# Mutating a nanobody against a DinB family protein

The target was a DinB family protein from Flavobacterium sp.

Target sequence: MSQNFLITTSLRNWEEQNKRLLNLVDYLSDEQLKSEIAPTKNTGIYLLGHLAAINYGMIVLFGLAENPQPQLDTIFLFNADKAITHNYKVSNLREVLTQSIKDLGEKLKLLTDLDWLDRHNNISVEEFKTQPHRNKINVLVNRTLHLSYHLGQLSLLKK

Starting nanobody, numbered sequentially: QVQLQESGGGLVQAGGSLRLSCAASGTTESIEAGGWYRQAPGKEREFVAAIIRRRYTYYADSVKGRFTISRDNAKNTVYLQMNSLKPEDTAVYYCAVALDNGFEAEDFRYWGQGTQVTVSS

The predicted pose of the binder on its target:
């Protein structure tokens, strides 16, 4: 258990937003998830894959494991919705998202308080000397904000 | 205003090579992420490669092992070395950059006009 209350609070916020996300996704039907959140905007299924890709990207950023599903980056992160033909069904993406949250959550427990204050993998030791804010806890907070942004978008599907 | 200029496109036979360049001007900020996208006629624009900061590279499966993305920080320039070219690589190639934090396609706010790559069989 972390002794730093700011780290503990940040982790609790991440867990709470994921709980809200999973509750919303469970509430939404497959048909709702296939729909665009607004005309010409991303579909629910794209956002599920997108959030899963982000979760596995965090595991890599924190130096905790290799990305177990790197194809998600091509389909759901670096390409626009529908730019890549893929065979994922809604049920597959529900499972991928849920598993990505679980996998990341288990891996986060391996980080010590000092690890959280250390640089993430996309920043070099040299860059960190002049940009000390580019640490793992900053990534967690930033990705929690990003998650909450997409949670708000997904809520538009409830109708 | 930030401007991107692509160069290095053209016509090449299958199996050949081309090197694309993308030079950023109109800014004093360093490129955080550089990327290449392509669009064939009648298709959606699709991701080809990205480089985050200096070293973290990402590639579409269709080009992995054949294409190499790199950057020159001093020249604010991103490169795409394309080897073993195939007819299906024929497309307009667009350079894109992010100047602050770049983790995803939406972070690429600056785009070039595109350069044509045509690979004949």
């Amino acid at each position: 258990m972390s002794q730093n209350f700011l780290i503990t609070t940040s982790l609790r916020n991440w867990e709470e937003q994921n709980k809200r996300l999973l509750n919303l996704v469970d509430y939404l039907s497959d048909e709702q998830l296939k729909s665009e959140i607004a005309p010409t905007k991303n579909t629910g299924i794209y956002l599920l894959g997108h959030l899963a890709a982000i979760n596995y990207g965090m595991i890599v950023l924190f130096g905790l494991a290799e990305n177990p599903q790197p194809q998600l980056d091509t389909i759901f992160l670096f390409n626009a919705d529908k730019a890549i033909t893929h065979n994922y069904k809604v049920s597959n993406l529900r499972e991928v998202l849920t598993q990505s949250i679980k996998d990341l959550g288990e891996k986060l427990k391996l980080l010590t308080d000092l690890d959280w204050l250390d640089r993430h993998n996309n920043i070099s030791v040299e860059e960190f000397k002049t940009q000390p804010h580019r640490n793992k806890i900053n990534v967690l907070v930033n990705r929690t904000l990003h998650l909450s942004y997409h949670l708000g978008q997904l809520s538009l599907l409830k109708k | 205003q930030v401007q991107l200029q692509e160069s290095g496109g053209g016509l090449v036979q299958a199996g050949g090579s081309l090197r694309l360049s993308c030079a950023a001007s109109g800014t004093t900020e360093s490129i955080e992420a550089g990327g290449w996208y392509r669009q064939a006629p009648g298709k959606e624009r699709e991701f080809v490669a990205a480089i985050i900061r200096r070293r973290y590279t990402y590639y579409a499966d269709s080009v992995k092992g054949r294409f190499t993305i790199s950057r020159d920080n001093a020249k604010n320039t991103v490169y795409l070395q394309m080897n073993s070219l195939k007819p299906e690589d024929t497309a307009v190639y667009y350079c894109a950059v992010a100047l602050d934090n770049g983790f995803e396609a939406e972070d690429f706010r600056y785009w070039g006009q595109g350069t044509q790559v045509t690979v004949s069989s």

All structures were predicted, and each mutation's effect came from comparing computed interfaces rather than from measurement.

## The CDR2 tyrosines

The first mutant, Y56L, replaced a tyrosine that rested against the target's N122. The modelled interaction got weaker, so the starting design remained the baseline. The mutant could not be placed reliably on the target, but one possibility is that leucine was a poor substitute for a broad, flat ring.

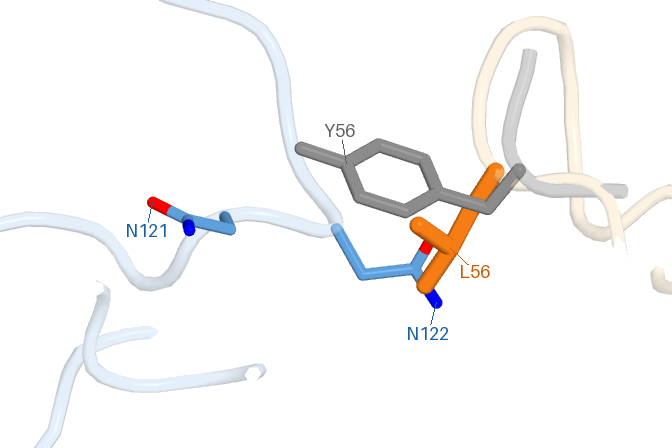
Y56L beside target N121 and N122, with the old side chain in gray, the new one in orange and target residues in blue. Throughout, dashed lines are the polar contacts of just the one model drawn; the discussion ignores those that don't recur across predictions.

Y58E put a carboxylate where a tyrosine had packed against target F78. This also weakened the modelled interaction and left the binding geometry uncertain. A charged group was probably an unsuitable partner for that nonpolar ring.

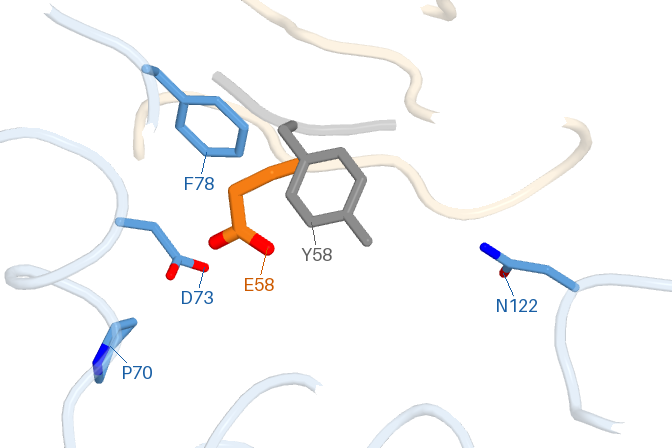
Y58E with target P70, D73, F78 and N122.

## Nonpolar contacts in CDR3 and CDR2

N101W enlarged a CDR3 residue that had only grazed target R134. The modelled interaction became much stronger, and this mutant became the baseline. W101 lay against target F78, suggesting a benefit from burying aromatic surface. The change also reached further: binder I52 and F103 gained backbone hydrogen bonds to target N122 and H50, respectively, while binder E32 lost its salt bridge to R134.

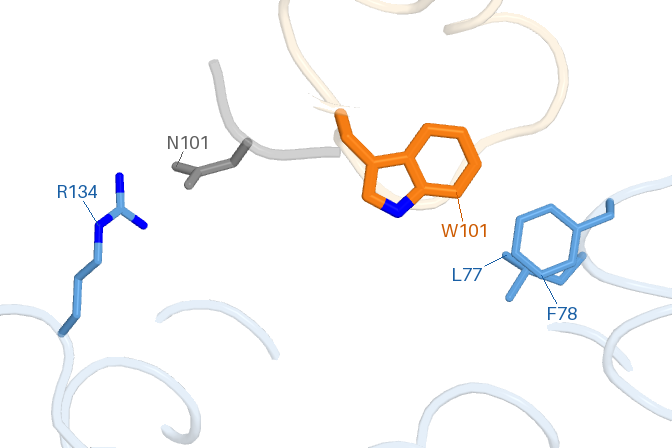
N101W with target L77, F78 and R134.

Y56F removed the hydroxyl from a tyrosine that now hydrogen-bonded to the backbone of target V60 and packed against V60, L61, N121 and N122. The result was a stronger modelled interaction, and the mutation was kept. F56 preserved the packing, and binder W101 now reached target L77 too. The ring apparently mattered more than the hydroxyl, whose hydrogen bond may not have repaid the cost of leaving water.

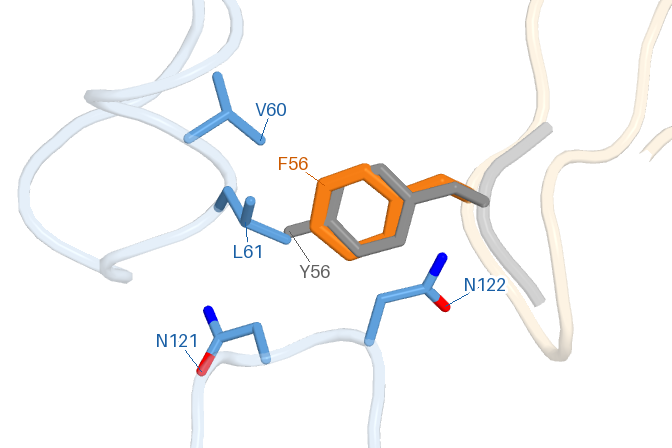
Y56F with target V60, L61, N121 and N122.

F103L changed a CDR3 residue that sat against target I54, R143 and H146, with its backbone bonded to H50. The modelled interaction strengthened again, and L103 joined the baseline. Leucine kept the same partners, so the contacts did not explain the gain, though a smaller nonpolar group may have fitted more comfortably.

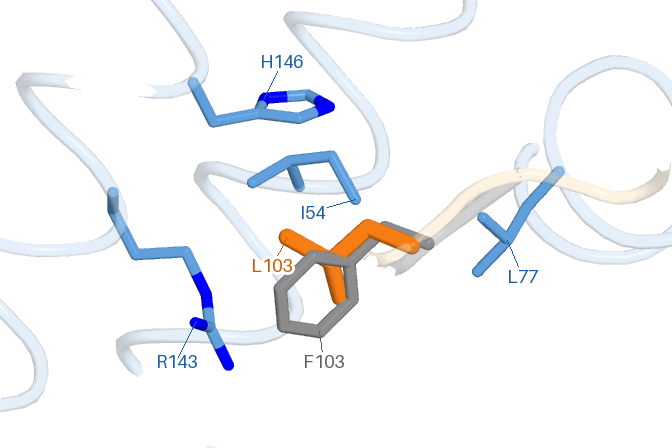
F103L with target I54, L77, R143 and H146.

## Charged loop residues and their neighbors

The next mutant combined R54G, Y59W and E104D. On the target, E127 had formed a salt bridge with binder R54, T74 had brushed binder Y59, and H50, H146 and H150 had hydrogen-bonded to binder E104. Together the mutations weakened the modelled interaction, and none was kept. G54 had no consistent partner, W59 remained peripheral, and D104 lost the histidine bonds. Aspartate may have been too short to reach them, although its effect was not isolated.

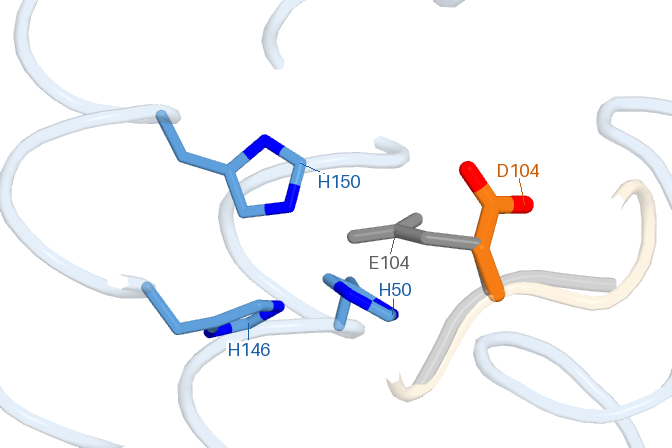
E104D with target H50, H146 and H150.

E32Q, R54T and A105I were also made together. Binder R54 had paired with target E127, whereas E32 had only skimmed target R134, and A105 the target stretch from L77 to A80. This time the modelled interaction grew stronger, and all three entered the baseline. I105 packed against target F78 and A80, T54 lightly touched target N122 and E127, and Q32 made no lasting contact. Added nonpolar packing was a plausible cause, but no single mutation could be credited. The E127 salt bridge was evidently dispensable in this combination.

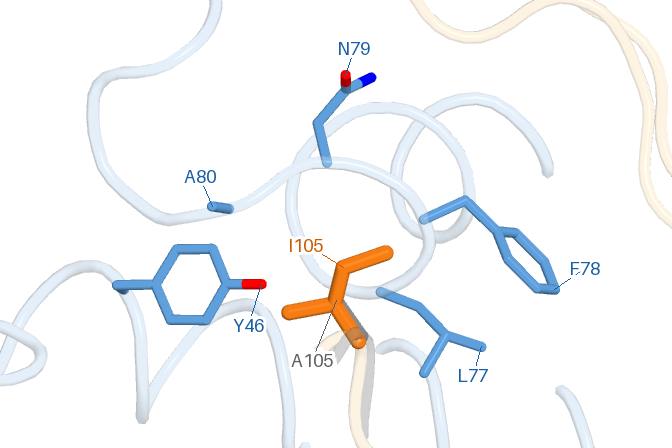
A105I with target Y46, L77, F78, N79 and A80.

## CDR3 and the surrounding surface

F108P altered a residue late in CDR3 that had made only glancing contact with target F78. The modelled interaction became far weaker, so F108 stayed. Proline found no stable partner, and the nanobody sat differently on the target. Because proline restricts the backbone and lacks an amide hydrogen, it may have distorted the loop, or the lost ring may have been supporting it.

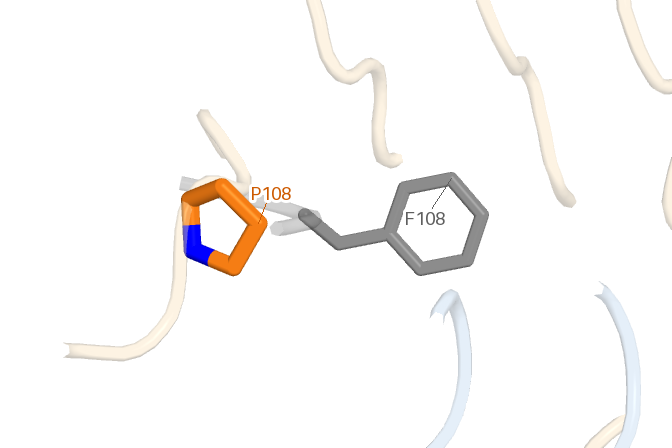
F108P, with the old binder overlaid on the new pose.

E104Y exchanged the glutamate bonded to target H50, H146 and H150 for an aromatic residue. A large drop in modelled interaction strength followed, and the mutant was discarded. Y104 packed against target H146, Y149 and H150 but hydrogen-bonded only to H150. The added packing apparently could not replace a compact carboxylate accepting hydrogen bonds from several directions.

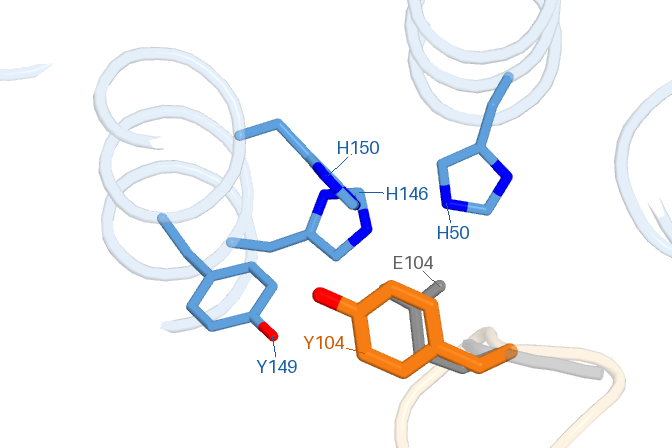
E104Y with target H50, H146, Y149 and H150.

R53L, W101L and E106H came as a set. Binder R53 had sat near the similarly positive target R134, W101 had covered target L77 and F78, and E106 had grazed target N42. The modelled interaction weakened, leaving the baseline unchanged. L53 packed against target N122 and R134, and H106 took over contact with L77 and F78, while L101 merely brushed R134. Binder L103 also lost its contacts with target H50, I54 and R143. These rearrangements may have outweighed any relief of charge repulsion.

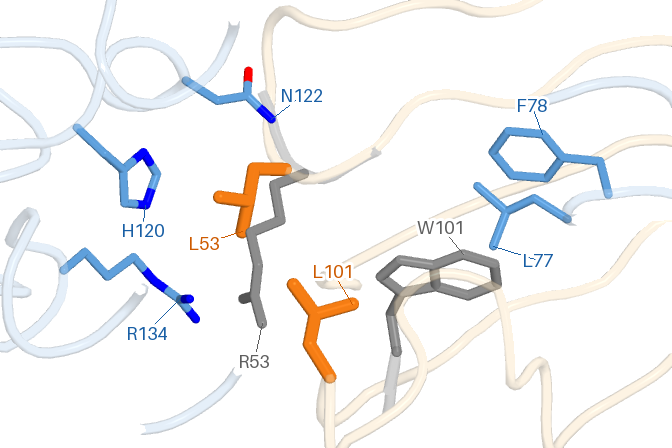
R53L and W101L with target L77, F78, N122 and R134.

E104I placed a branched hydrocarbon where glutamate had bonded to the target's histidine cluster. It made the modelled interaction much weaker and was dropped. No dependable pose emerged, but isoleucine's side chain cannot form hydrogen bonds, which likely made it a poor match for this polar site.

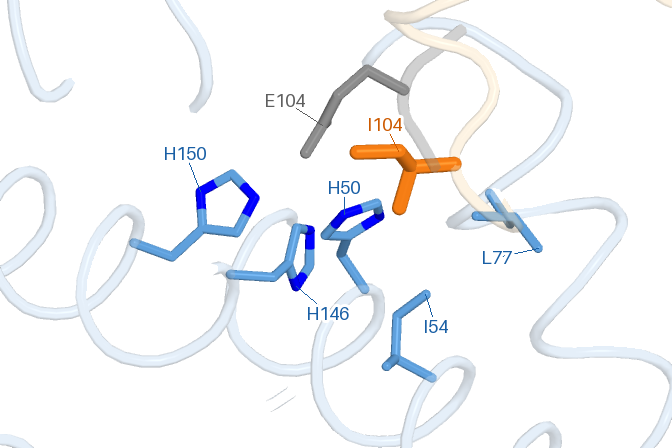
E104I with target H50, I54, L77, H146 and H150.

## Around target N122

T54H introduced a ring where the binder's threonine had lightly touched target N122 and E127. The strength of the modelled interaction stayed about the same, and T54 was retained. H54 packed against target N122, I123 and S124 and hydrogen-bonded to E127. These extra contacts brought no clear benefit, hinting that this position contributed little.

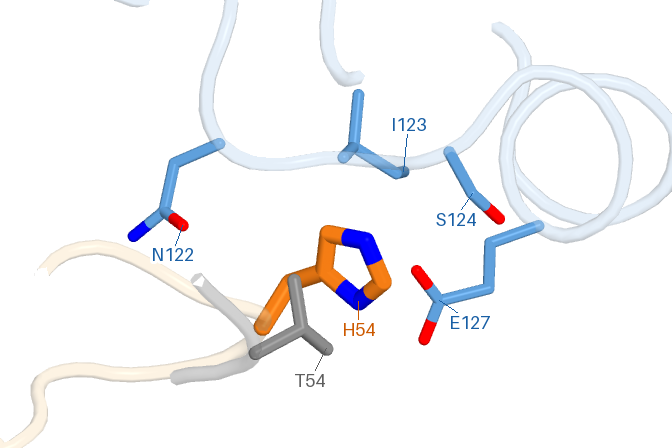
T54H with target N122, I123, S124 and E127.

F56S was then combined with two reversions, L103F and I105A. Binder F56 had packed against target V60, L61, N121 and N122, L103 against target I54, R143 and H146, and I105 against target F78 and A80. The modelled interaction weakened sharply, and the baseline stood. S56 offered only a hydrogen bond to N122, F103 kept leucine's partners, and A105 touched target N79 and A80. Binder I52 and R55 also lost their backbone bonds to N122. Reduced nonpolar packing probably contributed, although the mutations' shares could not be separated.

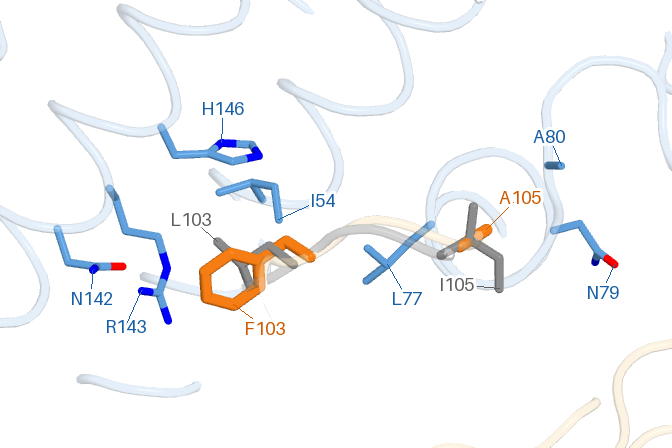
L103F and I105A with target I54, N79, A80, R143 and H146.

## The histidine cluster and its flanks

E104N substituted a shorter, neutral amide for the carboxylate that had engaged target H50, H146 and H150. The modelled interaction was weaker, so glutamate remained. N104 bonded only to H50, and binder W101 lost contact with target L77. Taken with the other substitutions here, this suggested that polarity alone was insufficient and that reach and charge both helped.

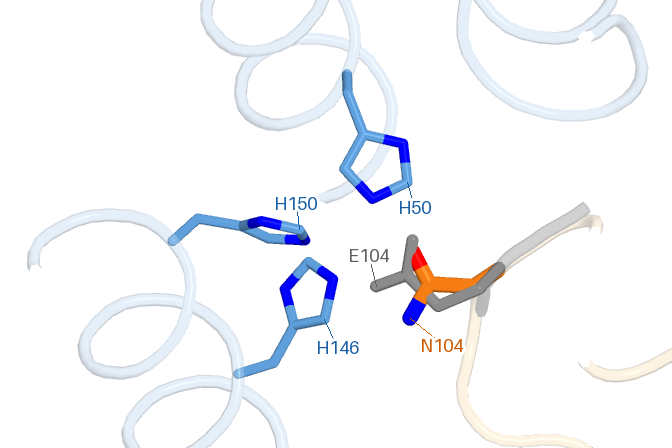
E104N with target H50, H146 and H150.

Another mutant carried R55D, L103T and I105Y. Binder R55 had hydrogen-bonded to target N121 and N122 while lying near the positive R119. L103 had rested against target I54, R143 and H146, and I105 against target F78 and A80. The combination gave a far weaker modelled interaction and was set aside. Without a trustworthy pose the cause remained open, with lost bonds at binder position 55, polarity at 103 and crowding at 105 all possible.

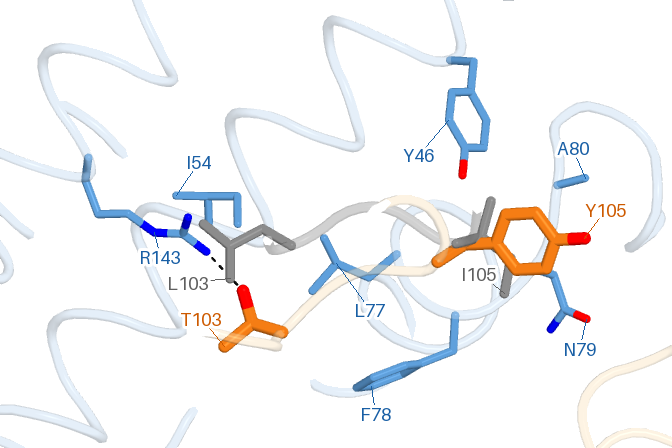
I105Y and L103T with target Y46, I54, F78, A80 and R143.

L103E put a negative charge in place of the leucine lying against target I54, R143 and H146. The modelled interaction got much weaker, and leucine was kept. The nanobody shifted, with E103 forming a salt bridge to target R134 and a hydrogen bond to target H120, while binder I52 lost its backbone bond to target N122. Despite the charge on R143, the original site seemed to favor a nonpolar side chain.

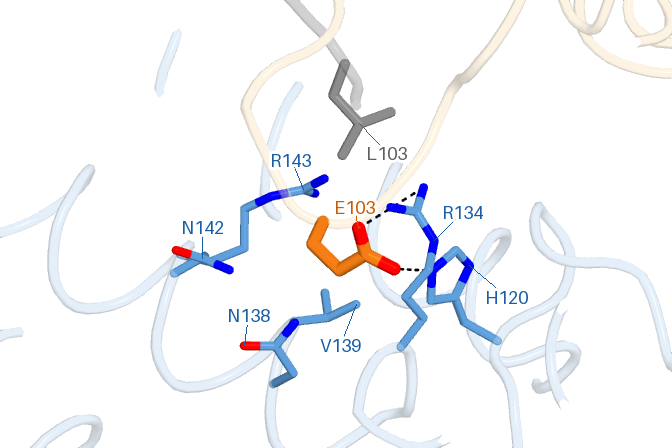
L103E with target H120, R134 and R143, with the old binder overlaid on the new pose.

## The whole interface

The best design carried E32Q, R54T, Y56F, N101W, F103L and A105I, and its modelled interaction was far stronger than the starting nanobody's, with a confidently predicted interface.

Final sequence: QVQLQESGGGLVQAGGSLRLSCAASGTTESIQAGGWYRQAPGKEREFVAAIIRTRFTYYADSVKGRFTISRDNAKNTVYLQMNSLKPEDTAVYYCAVALDWGLEIEDFRYWGQGTQVTVSS

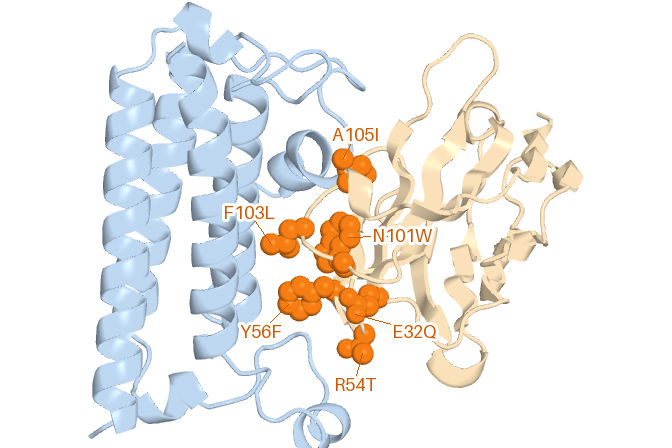
The final complex, with the target in pale blue, the binder in pale orange and the mutated side chains as orange spheres.

The predictions favored surrounding target F78 with aromatic and aliphatic side chains: binder W101, I105, Y58 and I52, supported by framework F47 and a hydrogen bond from Y37 to the target backbone. They preferred phenylalanine at binder position 56, beside target V60, L61 and N122, and leucine at position 103, against target I54, R143 and H146. At binder position 104, glutamate suited the target's histidines better than any replacement tried, whereas position 54 appeared more tolerant.

The predictions disfavored a negative charge at binder position 58 or 103, loss of the ring at 56, replacement of E104, and proline at 108. Extra contacts, even a new salt bridge, did not reliably strengthen the modelled interaction when they came at the expense of these core features.